# A minibinder against the tryptophan-cysteine loop of a TlpA reductase

A tryptophan sits immediately before the paired-cysteine motif of the target, a TlpA family protein disulfide reductase from Bacteroidota. The site studied here comprises that loop and neighboring loops and helices, and the binder is a 90-residue minibinder. All structures are computed, and every statement about binding rests on a prediction for the interface rather than a measurement.

Target sequence: MRKGIWAGVVGLVWAQPLPSRSWAQIAAHLRAHPDTLYVLNFWSTWCRPCIAELPHLQAAWRQVRDSLPLQVWLISLDFPPDGAKKAAALLRQKGITLPAFWLEEQDPNTWMPQVNPDWQGTIPYTQAGLQGPIHPEAFPSPEAVRAFLLKAWRERSP

Starting binder: MEKELKLGRKMSKEEVKEFIKRKKRIAKKVLGKEPKELYPFFVKDSIFIMIYYDGEYYEFSAEVKTEEEFDREFEEYLRKIKRKLRRRRR

Folding the sequences together gives this model.
């Protein structure tokens, strides 16, 4: 009479993967918007420390969002064919609402040096803009993220 | 004294290339062909290996220990892939 109605709906509703972007598309966007600092976080659903820091990233961004033209973008490295869906599901489960994209690239030997030639495959990996500061490990707290965001903002021009 | 894979610090670019080469050789030996792509990701105390083989992606990870122990676990994983591929008539 009243329940059991939505048994199939959950599966259908969760068919929405993260929007995909190549690195070239991300980089082009950043170059086209020089007045906004984009802090890029590279992560995956199989990376436990990546998942643990996601709330820290969101909390710190919320502390600065009204005073700085700064965005934090989550770039999922999860593998096809299900990677974009898995990443979206995990972010929803964790209540993470930061802008997120699935990286549509196949060969890390090709795309990773384009992001930063000194990046050797550690994740989580956070980089401010195209050439700003990096943080090649998990942030232990919102305070650590905020310090990084403020440092990156101060250093973005000089 | 220690034969552990490097953790807690970055490998050089050359060390990563040699690591990839060694793991590709293992994968070729077990699977029969060299993977089109193989790349490591370093996550705290673990190494995660992405493999693109015969049109499909495979994921392996293990906590870092000696390379010999890591490779033993990797080979076991690769044998599971091989059995899966045989059932699919590739």
């Amino acid at each position: 009479m009243r329940k059991g109605i939505w048994a199939g709906v959950v599966g259908l509703v969760w068919a929405q993967p993260l929007p995909s972007r190549s690195w070239a598309q991300i980089a082009a966007h950043l170059r086209a918007h020089p007045d906004t600092l984009y802090v890029l976080n590279f992560w995956s659903t199989w990376c436990r420390p990546c998942i643990a820091e996601l709330p820290h990233l969101q909390a710190a961004w919320r502390q600065v969002r009204d005073s700085l033209p700064l965005q934090v973008w989550l770039i999922s490295l999860d593998f096809p064919p299900d990677g974009a869906k898995k990443a979206a599901a995990l972010l929803r489960q964790k209540g993470i609402t930061l802008p997120a994209f699935w990286l549509e690239e196949q060969d890390p030997n090709t795309w990773m040096p384009q992001v930063n030639p000194d990046w050797q495959g550690t994740i989580p990996y956070t980089q401010a803009g195209l050439q700003g500061p990096i943080h090649p490990e998990a942030f232990p707290s919102p305070e650590a993220v905020r310090a990084f965001l403020l440092k990156a903002w101060r250093e973005r021009s000089p | 004294m220690e034969k552990e894979l490097k953790l807690g610090r970055k490998m050089s670019k050359e060390e990563v290339k040699e690591f990839i080469k060694r793991k590709k050789r293992i994968a070729k030996k077990v699977l029969g062909k060299e993977p089109k792509e193989l790349y490591p990701f370093f996550v705290k105390d673990s190494i995660f290996i992405m493999i693109y083989y015969d049109g499909e992606y495979y994921e392996f990870s293990a906590e870092v220990k000696t390379e010999e122990e890591f490779d033993r676990e990797f080979e076991e994983y690769l044998r599971k892939i091989k059995r899966k591929l045989r059932r699919r008539r590739r």

The binder's first strand runs from target Q106 and D107, past P108 and M112, to G121 and I123. Its second and third strands face target W46, F79 and P80. Each variant is built on, and compared with, the current lead, initially the starting design. All mutations are in the binder.

## The strands across the site

With Y39->Q, F48->N and Y77->F, the predicted association with the target deteriorates sharply. No reliable pose emerges. In the current lead, Y39 lies against target P108, N109 and M112, and F48 against W46, while Y77 in the second helix has no steady contact. Replacing two interface rings with small amides probably removes needed nonpolar surface.

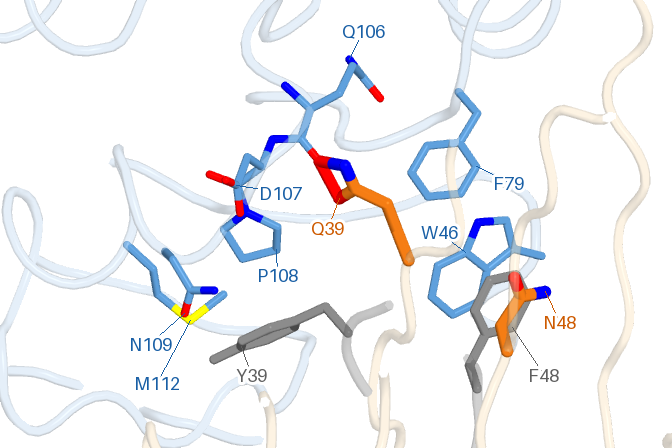
Y39->Q and F48->N near target W46, P108, N109 and M112, with old side chains in gray, new ones in orange and target residues in blue. Dashes in these pictures mark polar contacts in a single prediction; the text goes by what most predictions agree on, which may be fewer bonds.

The P40->L, F42->Y and V43->T mutations severely compromise predicted affinity. Position 40 only grazes target G121 either way. Y42 keeps the backbone hydrogen bonds to G121 and I123 but loses packing on Q120. T43 retains only P49 of valine's three target partners, C47, P49 and I123, and Y39 loses N109 and M112. Threonine is close to valine in shape, so its hydroxyl may be the difficulty in this nonpolar spot.

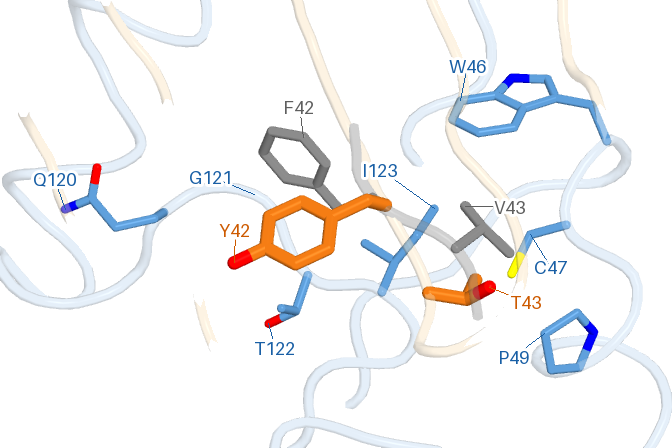
F42->Y and V43->T beside target C47, P49 and Q120 to I123.

F42->L and V43->A make modelled binding much weaker. The binder cannot be placed with confidence. Both side chains shrink, plausibly leaving less support around the backbone pairing with target G121 and I123.

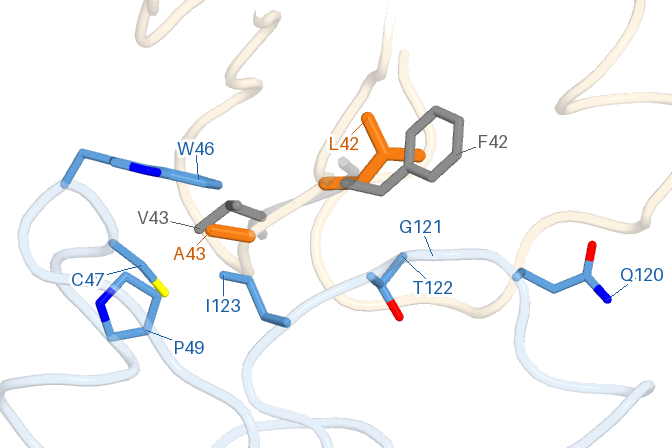
F42->L and V43->A beside target C47, P49, G121 and I123.

With E37->I, F48->H and M50->I, the computed association seems to hold. I37 removes a negative charge near target D107 but makes no steady contact. H48 still rests on W46, suggesting that another flat ring can serve there, and I50 keeps F79 while giving up P108. Gains and losses may cancel, and the current lead stays.

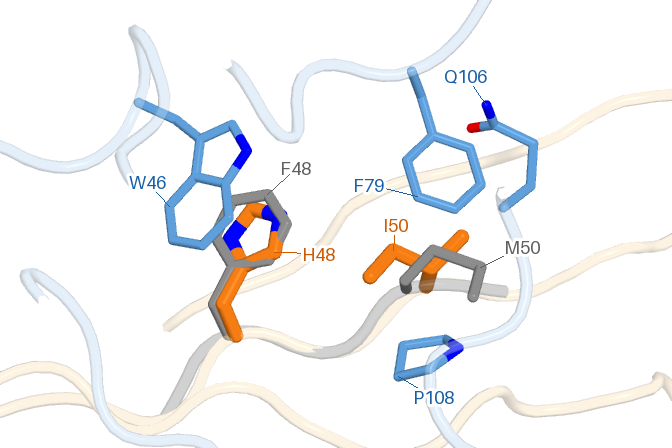
M50->I and F48->H near target W46, F79 and P108.

The V43->Y and Y57->F mutations cut predicted affinity steeply. The pose becomes uncertain. Tyrosine may be too large for valine's place among target C47, P49 and I123. Position 57, on the third strand against target F79 and P80, loses only a hydroxyl, though its effect cannot be separated.

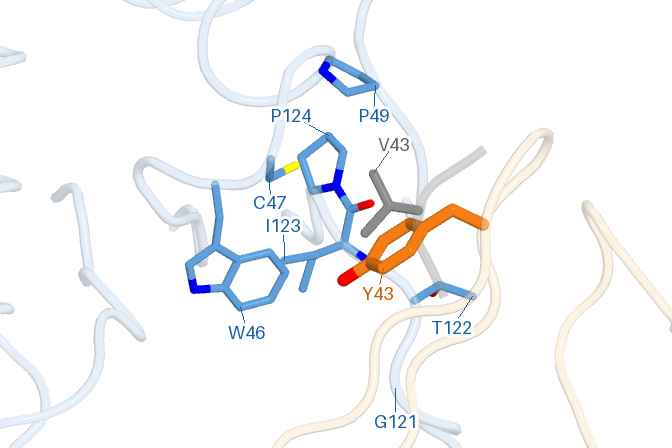
V43->Y laid onto the earlier design's pose, near target C47, P49 and I123.

K10->S, F41->M and Y57->E make expected binding far weaker. No dependable complex forms in the prediction. Loop residue K10 has no steady contact, but F41 touches target W46, F79, P108 and M112. A flexible methionine may fill that space poorly, and glutamate puts a charge where Y57 covers nonpolar rings.

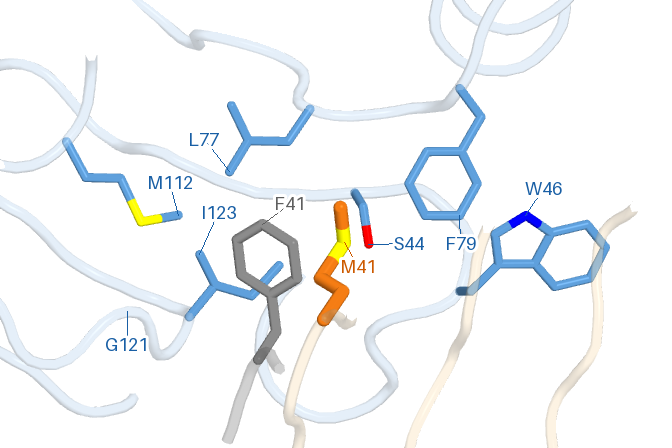
F41->M among target W46, L77, F79 and M112.

With E37->D, Y57->D and E59->F, the modelled association deteriorates greatly. Placement is again unreliable. D37 retains the charge near target D107, and F59 adds bulk where glutamate touches F79. Aspartate at 57 is a likely liability, being too short and polar to cover F79 and P80.

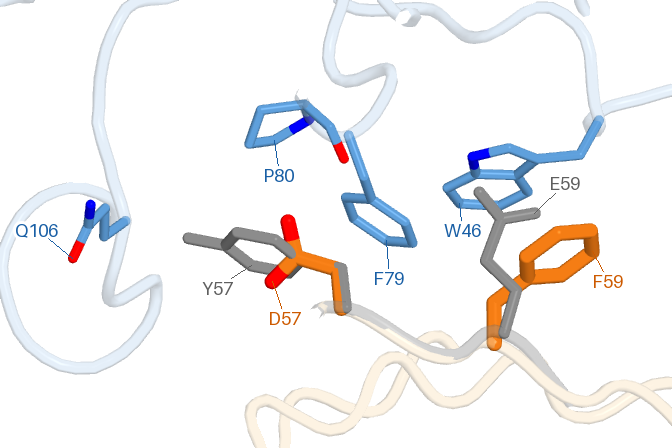
Y57->D and E59->F laid onto the earlier design's pose, near target W46, F79 and P80.

## The binder's loop and second strand

The R9->L, M11->P and M50->I mutations boost predicted affinity. L9 now brushes target T122, while P11 gives up a backbone hydrogen bond to Q120. I50 trades P108 for W46 while keeping F79, and F41 gains G121. A branched side chain may suit the two target rings, but I50 also appeared in a neutral variant, so credit remains unassigned. All three mutations enter the current lead.

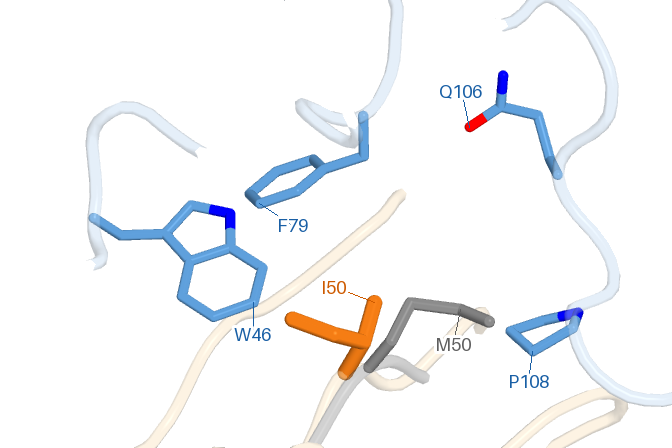
M50->I near target W46, F79 and P108.

K10->L, F48->Y and Y57->V make computed binding much weaker. The variant has no well-defined pose. K10 only skims target T122 and P136, so the likelier causes are the hydroxyl added near W46 or the ring removed from F79 and P80.

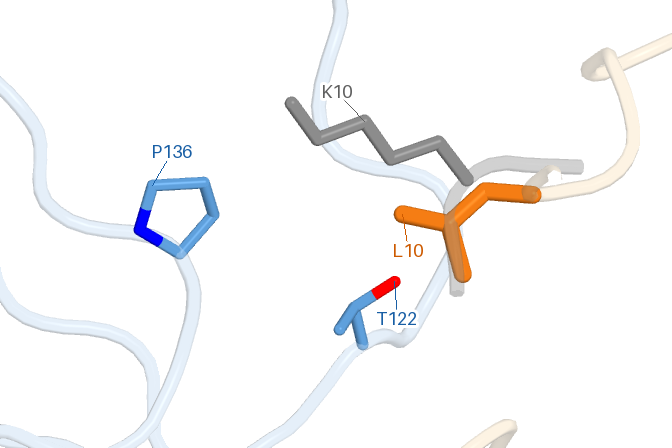
K10->L laid onto the earlier design's pose, near target T122 and P136.

With L9->F, F42->D and I50->A, the predicted association falls off steeply. No convincing pose remains. F9 enlarges a marginal contact with target T122, D42 puts a charge at the backbone pairing, and A50 removes most of the side chain touching W46 and F79. Either of the latter two could plausibly account for the loss.

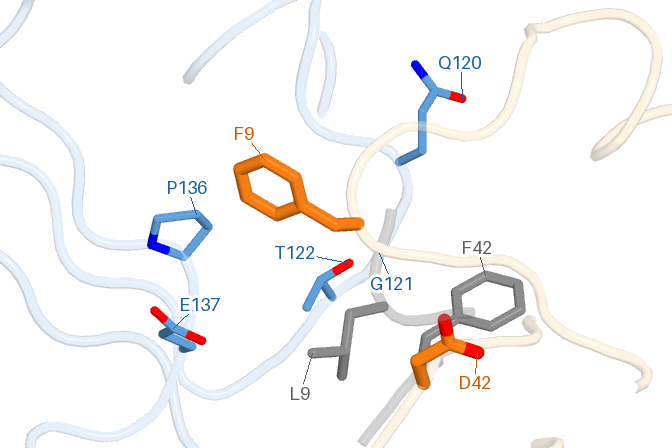
F42->D and L9->F laid onto the earlier design's pose, near target Q120 to T122 and P136.

## The second helix and the edges of the interface

The E73->K and I81->V mutations compromise predicted affinity. Both lie in the second helix and make no steady target contact before or after. Y39 gains target D107, but the contacts do not explain the decline.

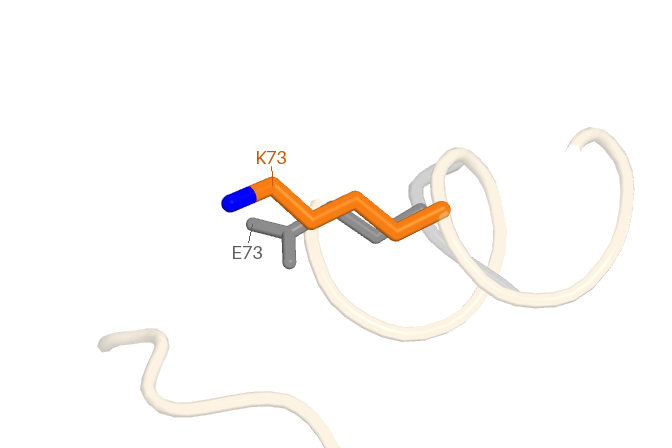
E73->K, with no target residue close enough to be drawn.

E37->I and Y53->H make modelled binding stronger. Where glutamate only grazes target Q106, isoleucine packs against Q106 and D107. H53 in the second strand, like the tyrosine before it, makes no steady contact, and the G121 contact passes from F41 to Y39. Neutral packing beside an acidic residue is a reasonable explanation, although I37 brought no net gain in its earlier combination. Both mutations join the current lead.

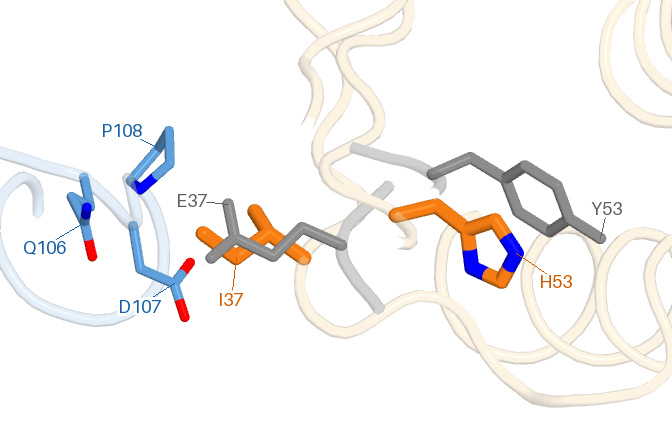
E37->I and Y53->H, shown with target Q106, D107 and P108.

With L38->T and F42->H, the computed association deteriorates markedly. The binder shifts on the target. Position 38 loses its backbone hydrogen bond to target N109 and meets F79 instead, while I37 loses D107 and Y39 loses N109. H42 keeps both backbone hydrogen bonds but no longer packs on G121. That pairing alone is apparently insufficient to hold the rest of the strand in place.

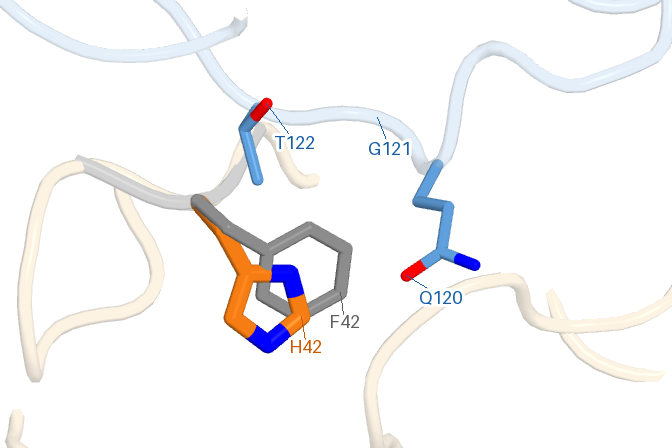
F42->H beside target Q120, G121 and T122.

## The third strand and the aromatic patch

The E59->M, S61->E and L85->I mutations raise predicted affinity. Glutamate at 59 touches only target F79, whereas methionine reaches both F79 and W46, and F41 regains G121. Positions 61 and 85, in the third strand and second helix, make no steady contact. A flexible, uncharged side chain against two aromatic rings is the likeliest source of the gain. All three mutations carry into the current lead.

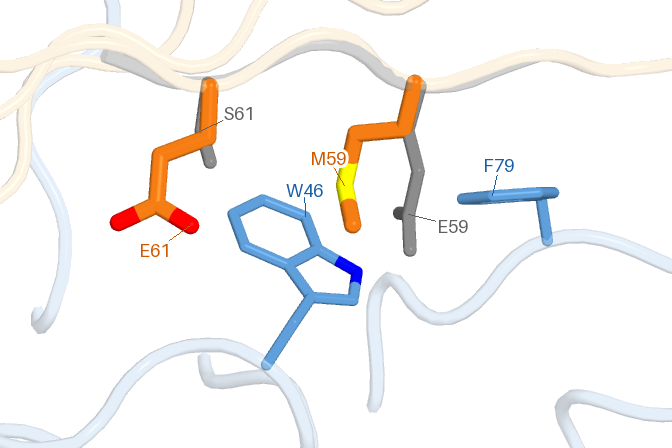
E59->M and S61->E, shown with target W46 and F79.

L38->A, F41->Y and Y57->I make expected binding far weaker. A38 touches target P108 but loses the backbone bond to N109, and I37 loses Q106 and D107. Y41 keeps most of phenylalanine's partners, exchanging G121 for W111, and I57 still meets F79 and P80. The added hydroxyl may be poorly accommodated in a nonpolar pocket, or the smaller residue at 38 may let the strand slip.

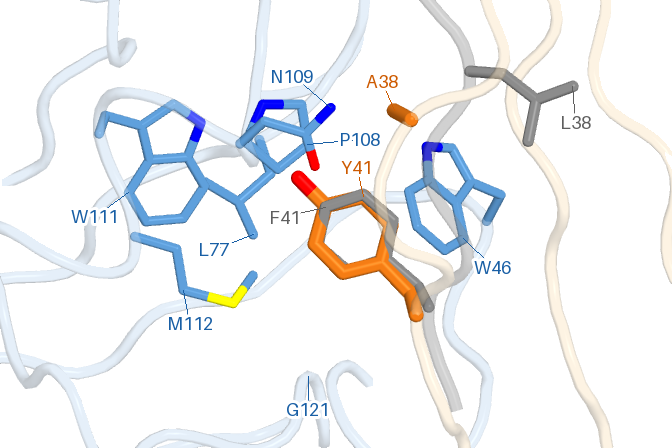
F41->Y and L38->A among target W46, L77, P108, N109, W111 and M112.

## The contacts around Q120 and G121

With P11->M and I85->L, the predicted association seems to hold. Both restore starting residues. M11 recovers the backbone hydrogen bond to target Q120, L9 packs on T122 and P136, and K13 forms a salt bridge with D118, while F41 loses G121 and L85 stays out of contact. The extra peripheral contacts bring no clear benefit, and neither P11 nor I85 appears essential. The current lead is retained.

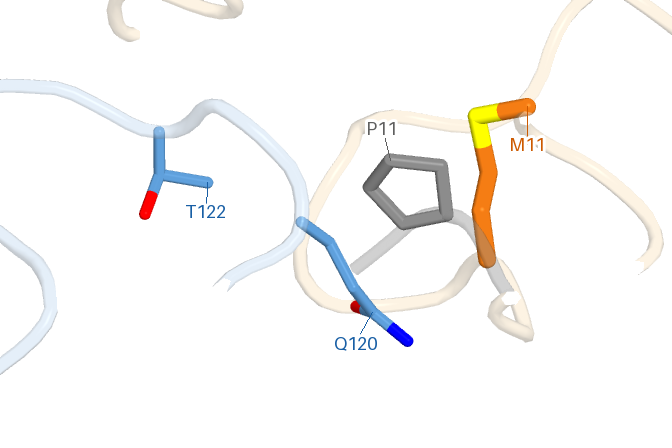
P11->M near target Q120 and T122.

The K36->N, F42->Y and Y57->L mutations greatly reduce predicted affinity. The modelled pose is unreliable. K36, on the first strand, has no steady contact, so suspicion falls on the hydroxyl added near target G121 and T122 and the ring removed from F79 and P80.

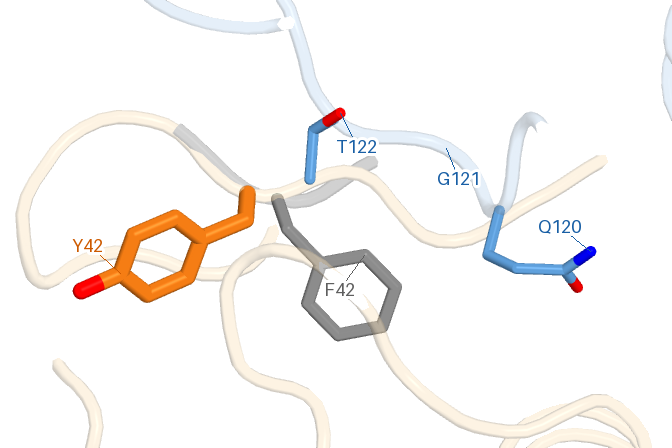
F42->Y laid onto the earlier design's pose, near target Q120, G121 and T122.

Y39->L, F41->M and Y57->S make computed binding much weaker. The binder finds no trustworthy placement. Three rings disappear together: Y39 from target P108, N109, M112 and G121, F41 from the pocket lined by W46 and L77, and Y57 from F79 and P80. The replacements probably cover too little of these surfaces.

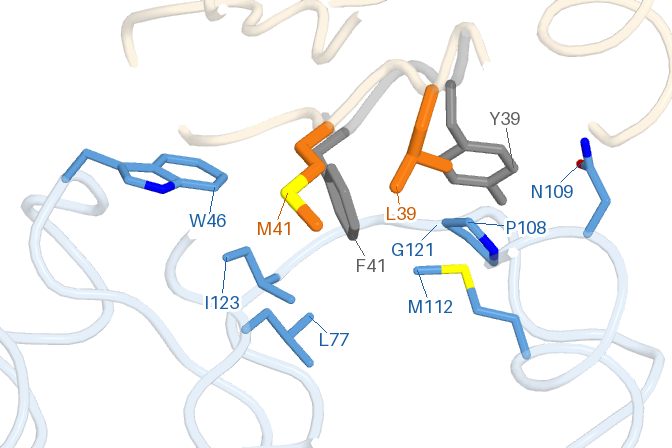
F41->M and Y39->L among target W46, L77, P108, N109, M112 and G121.

## What this target wants from a binder

The best design carries R9->L, M11->P, E37->I, M50->I, Y53->H, E59->M, S61->E and L85->I. Its predicted binding is far stronger than that of the starting design, and its interface is modelled with confidence.

Final binder: MEKELKLGLKPSKEEVKEFIKRKKRIAKKVLGKEPKILYPFFVKDSIFIIIYHDGEYYMFEAEVKTEEEFDREFEEYLRKIKRKIRRRRR

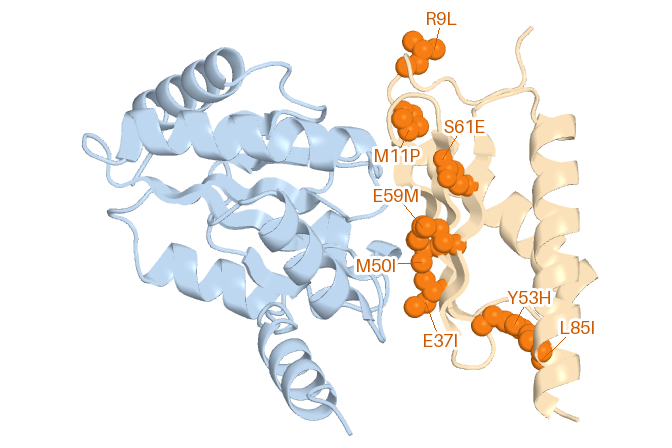
The whole final complex, with the target in pale blue, the binder in pale orange and side chains that differ from the start as orange spheres.

The predictions favor a binder strand that pairs its backbone with target G121 and I123 through position 42 and bonds to N109 through L38. Along it, they favor phenylalanine at 41, among target W46, L77, P108, M112 and I123, a second phenylalanine at 42, and tyrosine at 39 over P108 and M112. A small nonpolar valine at 43 fits against target C47, P49 and I123, and an uncharged isoleucine at 37 suits Q106 and D107.

Over target W46, F79 and P80, the predictions favor broad, uncharged cover from the neighboring strands: a ring at 48, isoleucine at 50, tyrosine at 57 and methionine at 59. They disfavor charges or small polar residues on this patch, extra hydroxyls at 41 to 43, and changes of size at 43. Every variant altering 38, 39, 41, 42, 43 or 57 fares far worse in prediction, although each carries several mutations, so the preference at any single position remains an inference.